Biochemist: Our target is acyl carrier protein from Streptomyces, and the nanobody covers a face made of two helices and nearby loops. A strip of valines runs through it, bordered by acidic and polar side chains. Both chains are numbered straight through as shown, not by an antibody scheme.

Target: MSDTTRSADLRDVMGQVLGVDASELADDFGPNQVATWTSLKHLELVVSLEEVYGVSLTQQDVRAMRSVAAVREILAGHGVTA

Starting nanobody: QVQLVESGGGLVQAGDSLRLSCAASGRTISDYNMAWFRQAPGKEREFVAAISRSFGLAYYADSVRGRFTISKDNAKNTVNLRMNSLKSEDTAIYYCAAVSGRIGFLNVDADNVDYWGQGTQVTVSS

The predicted pose of the binder on its target:
């Protein structure tokens, strides 16, 4: 296996925003599993994803961000493999 | 219109720790993604670490992950790099960099940096 390139694992990004270790962020992890995923943190996550991945998320995207898997799919729709 | 001045470099032994600081003036660092790059003799300038503009997310090159910590202090208008467990391959000139927030954080590289500091030398002897 090779670790030769810079990478940004989606779980690392979400963990930093939500204050949760990245290893605990299963694909079905969502706002109902942690108290720190508040409405304000949701908006912080949106801004952070836009800044990290260079995307512009729509209102529909923002409302659909209800799990790690959903975020990954939304980013894929913007051409980002996370 | 941003001036960046690095400090804290020096000669240390392998395994030592060192803290670099980057003082910014002219503009607040909250307007930029901030990064550290380094350049060893005869090599291209390479990415080390970055901290995002809005909420301070940190991102690291694989070669330094777990050993280096980037942070910022908006009140002092500074960006810091704490370097632990230093190795001889960490020997380089370290540069502070400011990058426009319009460029995706993962796309920061030497070609899209808006402002560079003058650099501070870190030398790690074995």

Which contacts does the starting design make?

Structural biologist: CDR2 and CDR3 do most of the work. In CDR2, binder Arg53 forms a salt bridge with target Glu51, Ser54 hydrogen-bonds to that same glutamate, and Phe55 and Leu57 cover nonpolar ground around target Val47 and Val17. In CDR3, Phe105 and Leu106 pair backbone to backbone with the target near Val52. All of this is computed, not measured: a model predicts each structure, and its own rating of the interface tells us whether binding is expected to improve.

Biochemist: The first candidate carries S52K in CDR2, with I103R and G104P in CDR3. How does it fare?

Structural biologist: It is predicted to bind far more weakly, so the working design stays as it is. Ser52, Ile103 and Gly104 only graze the target around Glu51, yet the model cannot place their replacements with confidence. One inference is that proline stiffens a stretch of loop where glycine was flexible, though the three changes can't be separated.

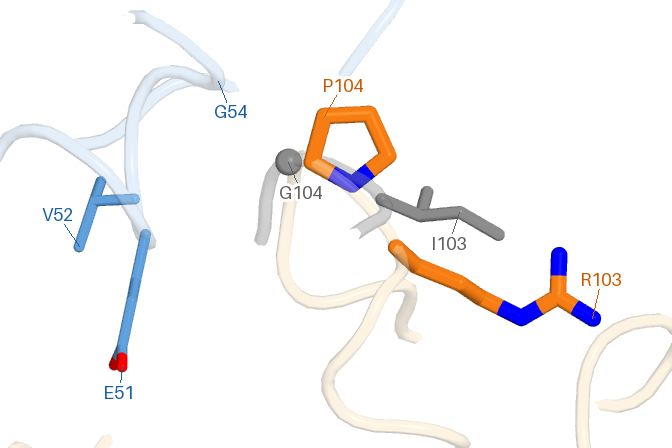
G104P and I103R near target Glu51, Val52 and Gly54, with the old side chains gray, the new ones orange and the target's residues blue. In every panel, a dashed line is a polar contact in that particular model; the text follows the consensus of the predictions, so the two can differ.

Biochemist: Next come L57I in CDR2 and L106V in CDR3, both swaps between nonpolar side chains.

Structural biologist: This candidate ranks better, and both replacements carry forward. Ile57 keeps Leu57's contacts with target Val13, Gln16, Val17 and Ser48 and adds Val52. Val106 gives up side-chain contact with Val52 but keeps its backbone pairing there. The extra nonpolar contact at 57 may help, but the pair was only tried together.

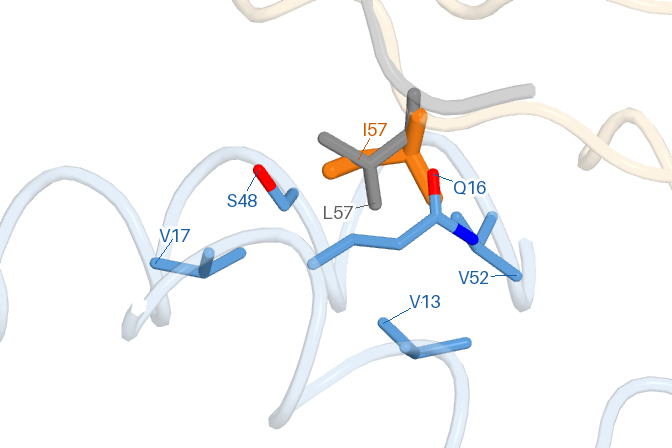
L57I beside target Val13, Gln16, Val17, Ser48 and Val52.

Biochemist: What about S54R with G56D, both in CDR2?

Structural biologist: Predicted binding is weaker, and neither is kept. Ser54 bonds to target Glu51 through both backbone and side chain. Arg54 keeps the backbone bond and lies against Val47 and Glu51, but the side-chain hydrogen bond is gone. Asp56 grazes Gln16 just as Gly56 did, while Ile57 loses Val17. Losing the serine's bond is a plausible cause, even with an arginine beside an acid.

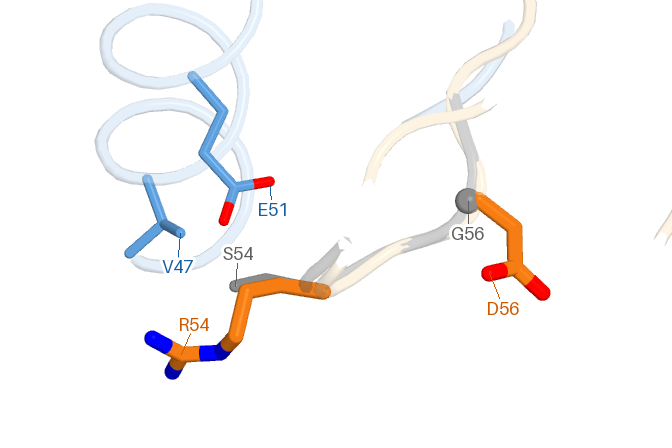
S54R and G56D, with target Val47 and Glu51.

Biochemist: The next candidate pairs F55L in CDR2 with G104R in CDR3.

Structural biologist: It is a poorer predicted binder, so the working design stands. Phe55 rests on target Glu44 and Val47; Leu55 reaches only Glu44. Arg104 swings toward Tyr53, Gly54 and the stretch from His78 to Val80, touching them lightly. Neighboring Arg102 even gains a salt bridge with Glu50. Those gains don't make up the difference, perhaps because leucine lacks phenylalanine's aromatic bulk.

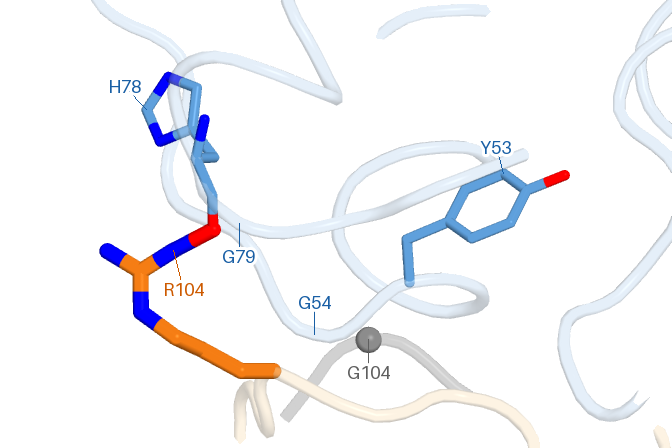
G104R near target Tyr53, Gly54, His78 and Gly79, with the old binder laid onto the new pose.

Biochemist: And F55D together with I57T?

Structural biologist: The pair is computed to be highly unfavorable and is dropped. In the working design, Phe55 and Ile57 cover target Glu44, Val47 and the valines around Val17. The model finds no reliable position for either new side chain. The likely reason is polarity: aspartate brings a negative charge near Glu44, and threonine is smaller and more polar than isoleucine.

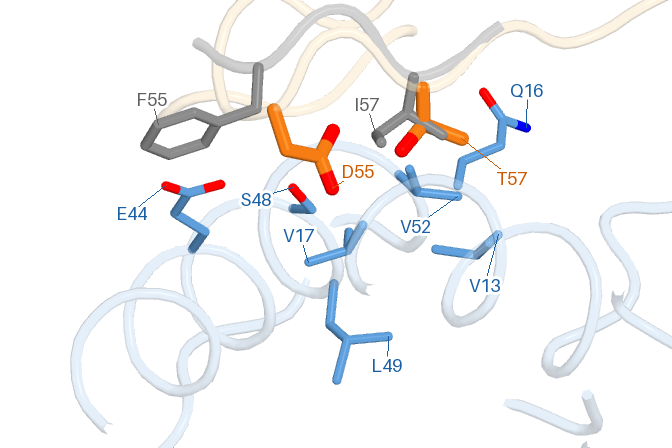
I57T and F55D laid onto the earlier pose, with target Val13, Gln16, Val17, Glu44, Ser48, Leu49 and Val52.

Biochemist: F55L returns, this time with V108I in CDR3.

Structural biologist: It ranks far worse, and nothing carries over. Leu55 again touches target Glu44 but not Val47, and Ile57 loses Val13 and Val17. Ile108 keeps Val108's backbone hydrogen bond to Arg6. The smaller side chain at 55 again fits the result, though V108I may contribute.

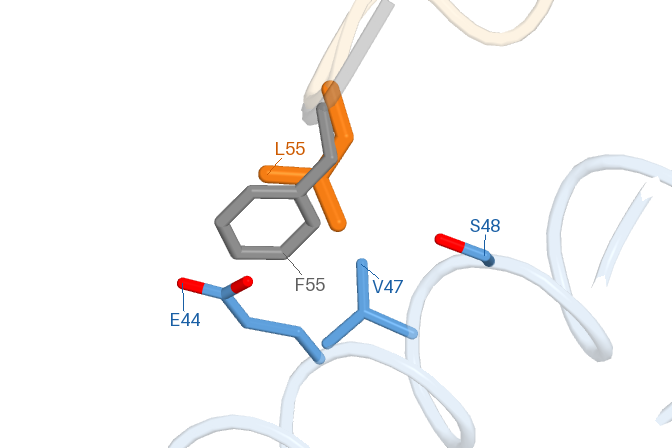
F55L beside target Glu44, Val47 and Ser48.

Biochemist: Now S54N and I57N, two asparagines in CDR2.

Structural biologist: Predicted binding is much weaker, so Ser54 and Ile57 remain. Neither asparagine settles into a dependable position, leaving the serine's bonds to target Glu51 and the isoleucine's nonpolar contacts without a clear substitute. A polar amide is probably a poor match for the valines facing position 57.

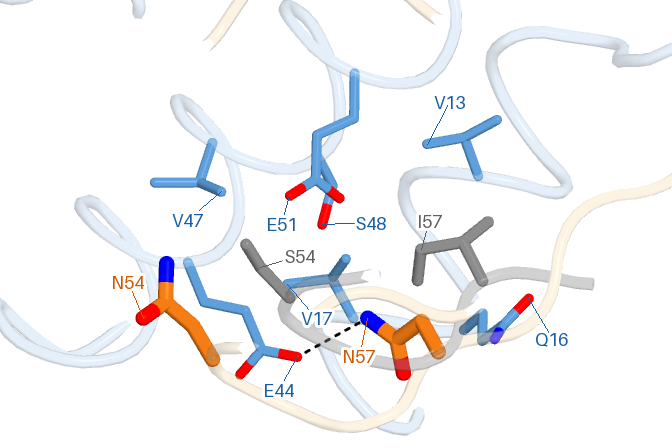
I57N and S54N among target Val13, Gln16, Val17, Glu44, Val47, Ser48 and Glu51.

Biochemist: What do A58V in CDR2 and N107K in CDR3 do?

Structural biologist: They make a better predicted binder, and both join the working design. Val58 keeps Ala58's backbone hydrogen bond to target Gln16, and Lys107 stays as lightly placed near Arg6 and Tyr53 as Asn107 was. Ile57 actually loses Val13. The contacts don't explain the gain.

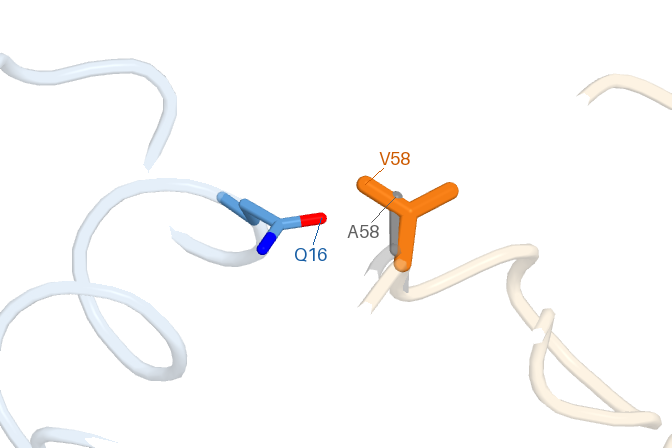
A58V next to target Gln16.

Biochemist: The following candidate has N33V in CDR1 and S54D in CDR2.

Structural biologist: It is predicted to bind more weakly, and the working design is unchanged. Val33 brushes target Glu51 as Asn33 did. Asp54 touches Val47 but loses both of the serine's hydrogen bonds and sets a negative charge near Glu51. Ser52 and Arg53 pick up contacts with that glutamate, while Val106 loses Tyr53. Repulsion between the two acids is the likeliest problem.

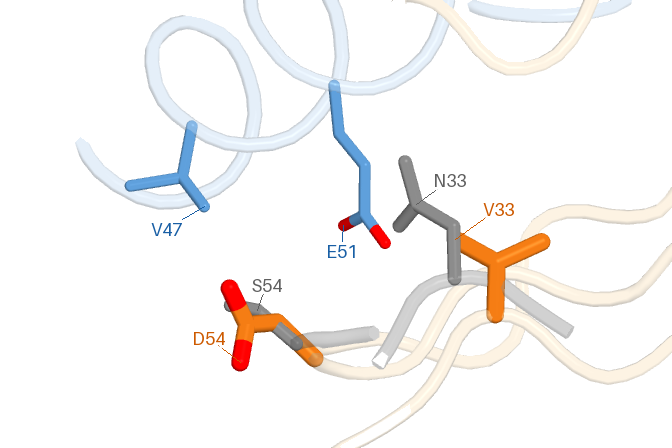
S54D and N33V, with target Val47 and Glu51.

Biochemist: Then S54F, alongside V108T.

Structural biologist: Predicted binding is weaker here too, so both are set aside. Phe54 lies on target Val47 and Glu51 and keeps the backbone bond, but has no side-chain hydrogen bond to offer. Ser52 gains one to Glu51, yet Ile57 loses Val17 and Thr108 loses Val108's link to Arg6. Added aromatic surface may not repay the lost polar contact, but the two changes can't be told apart.

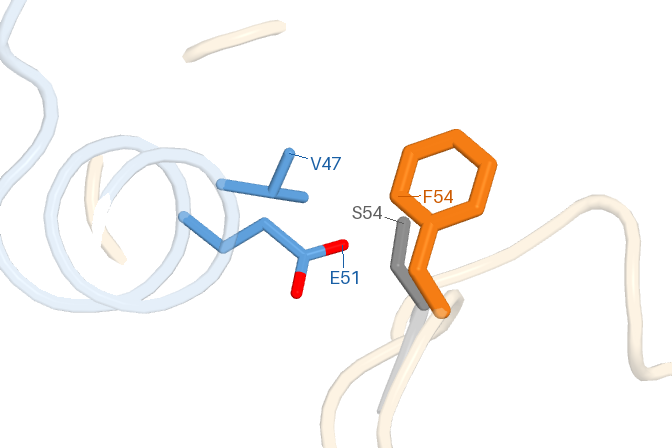
S54F against target Val47 and Glu51.

Biochemist: Suppose position 57 goes back to leucine, I57L, with V108I beside it?

Structural biologist: That ranks worse, and Ile57 and Val108 stay. Leu57 keeps target Gln16, Val17 and Ser48 but loses Val52, the contact that appeared when isoleucine came in. Ile108 no longer holds Arg6. Either loss could matter, and both residues remain nonpolar, so the difference probably lies in shape.

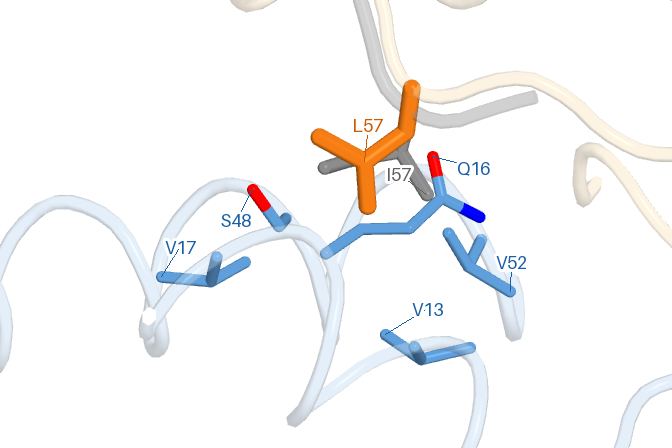
I57L beside target Val13, Gln16, Val17, Ser48 and Val52.

Biochemist: S54I comes next, with F105P in CDR3.

Structural biologist: The combination is computed to be highly unfavorable and goes no further. Phe105 pairs its backbone with target Glu51 and Val52 and rests on Val52; Pro105 only skims Tyr53. Ile54 keeps the backbone bond to Glu51 but not the side-chain one. Contacts shift elsewhere too, with Phe47 and Tyr59 both leaving Arg6. Proline's rigid ring is ill suited to backbone pairing, which probably accounts for part of the loss.

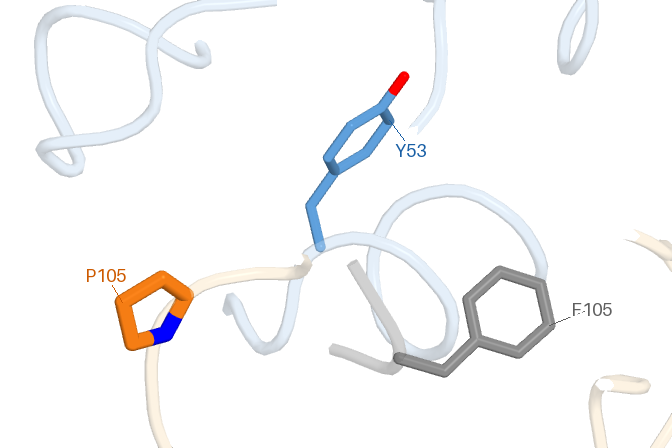
F105P near target Tyr53, with the old binder laid onto the new pose.

Biochemist: How about N33L, R102K and G104L together?

Structural biologist: They give a far poorer predicted binder, and none is adopted. Leu104 settles on target Gly54, but Leu33 and Lys102 lose their light contacts. Arg53 also loses its salt bridge with Glu51, Ile57 loses Val17, and Tyr59 loses a hydrogen bond to the backbone of Ser7. A bulky side chain in place of Gly104 may disturb its neighbors, though three changes blur the cause.

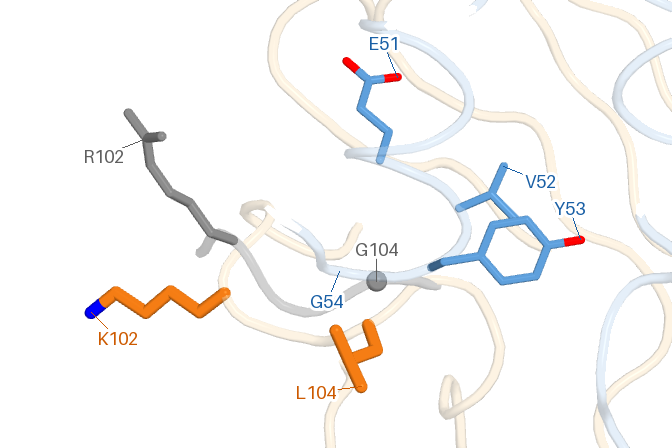
G104L and R102K near target Glu51, Val52, Tyr53 and Gly54.

Biochemist: Now N33H, V58T and F105L, one in each CDR.

Structural biologist: Predicted binding is stronger, and all three enter the working design. His33 now rests against target Glu51, which Asn33 merely brushed. Thr58 keeps the backbone bond to Gln16 and adds one from its side chain. Leu105 preserves Phe105's backbone pairing and its contact with Val52, while Val106 loses Tyr53. A polar aromatic ring beside an acid is a reasonable source of some gain, but no single replacement can claim it.

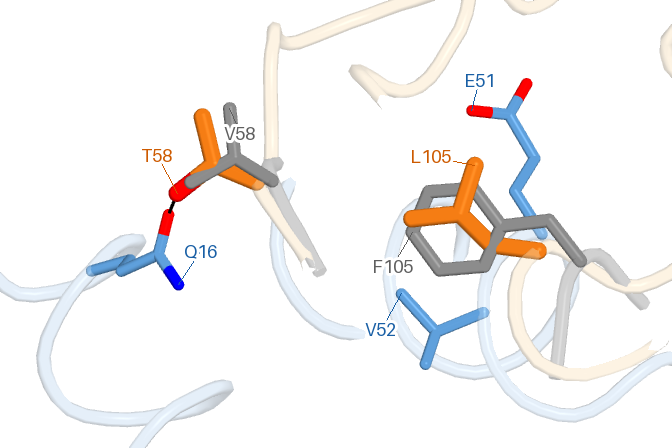
F105L and V58T, with target Gln16, Glu51 and Val52.

Biochemist: Does T58A with L105M change anything?

Structural biologist: Hardly: it ranks level with the working design, which is kept. Ala58 gives up the side-chain bond to target Gln16 but retains the backbone one. Met105 holds the same contacts with Glu51 and Val52 as Leu105. The extra bond at 58 may therefore be worth little, unless methionine offsets its loss.

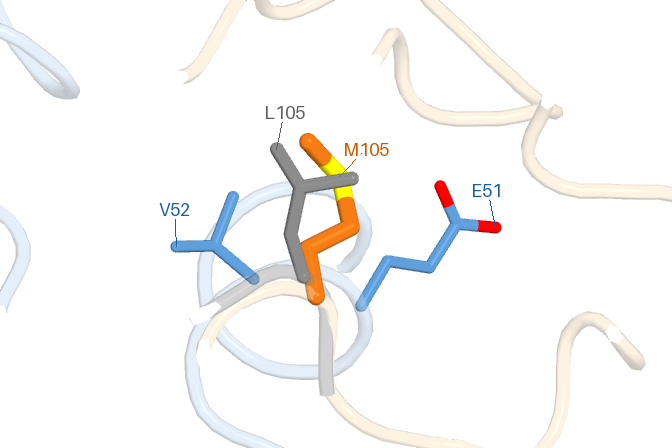
L105M beside target Glu51 and Val52.

Biochemist: And R53G, L105G and D111E?

Structural biologist: This candidate is predicted to bind far more weakly, so the working design stays put. Gly53 cannot form Arg53's salt bridge with target Glu51, and Gly105 loses the pairing and nonpolar contact at Val52, drifting toward Glu50 and Val55. The whole pose shifts, and Val106 loses its own backbone pairing. Glu111, like Asp111, has no steady contact. Removing a charge and a nonpolar side chain at once plausibly loosens the interface, but their shares are unknown.

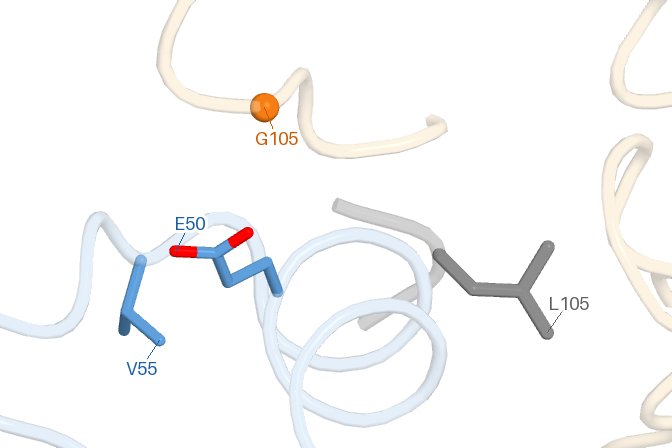
L105G near target Glu50 and Val55, with the old binder laid onto the new pose.

Biochemist: So which design comes out on top?

Structural biologist: The one that took in N33H, V58T and F105L. Against the start, it carries N33H, L57I, A58T, F105L, L106V and N107K, and its predicted binding is far stronger.

Best predicted design: QVQLVESGGGLVQAGDSLRLSCAASGRTISDYHMAWFRQAPGKEREFVAAISRSFGITYYADSVRGRFTISKDNAKNTVNLRMNSLKSEDTAIYYCAAVSGRIGLVKVDADNVDYWGQGTQVTVSS

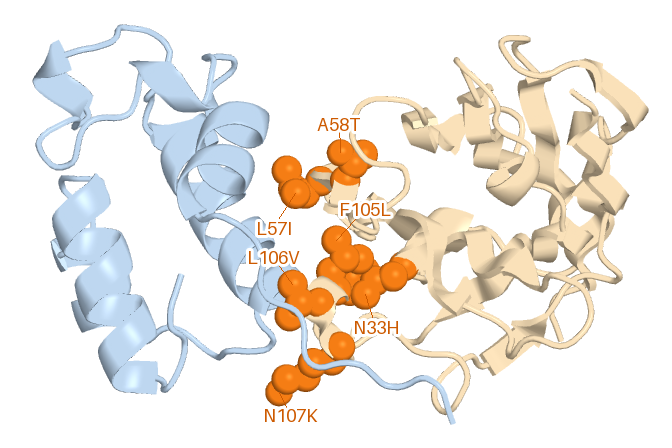
The whole complex, with the target pale blue, the binder pale orange and the side chains that differ from the start shown as orange spheres.

Biochemist: What does this target want from a binder?

Structural biologist: The predictions favor nonpolar side chains over the valines. At 57, isoleucine does best, while leucine, threonine and asparagine all sit in weaker candidates. At 55, phenylalanine is favored over leucine and aspartate. Position 105 accepts phenylalanine, leucine or methionine, but candidates with proline or glycine there fall far behind.

Around target Glu51, they favor small, polar Ser54, since arginine, asparagine, aspartate, phenylalanine and isoleucine all come in weaker candidates. Arg53 supplies a matching charge, and His33 appears in the best design, whereas valine and leucine at 33 do not help. Position 58 is forgiving: its backbone bond to Gln16 survives every change tried.

Avoid an added acid near Glu44 or Glu51, and be wary of replacing Gly104, as proline, arginine and leucine all appear in weaker candidates. Nearly every lesson comes from replacements made together, so each is a lead to test singly, and whether any of these designs really binds is still unknown.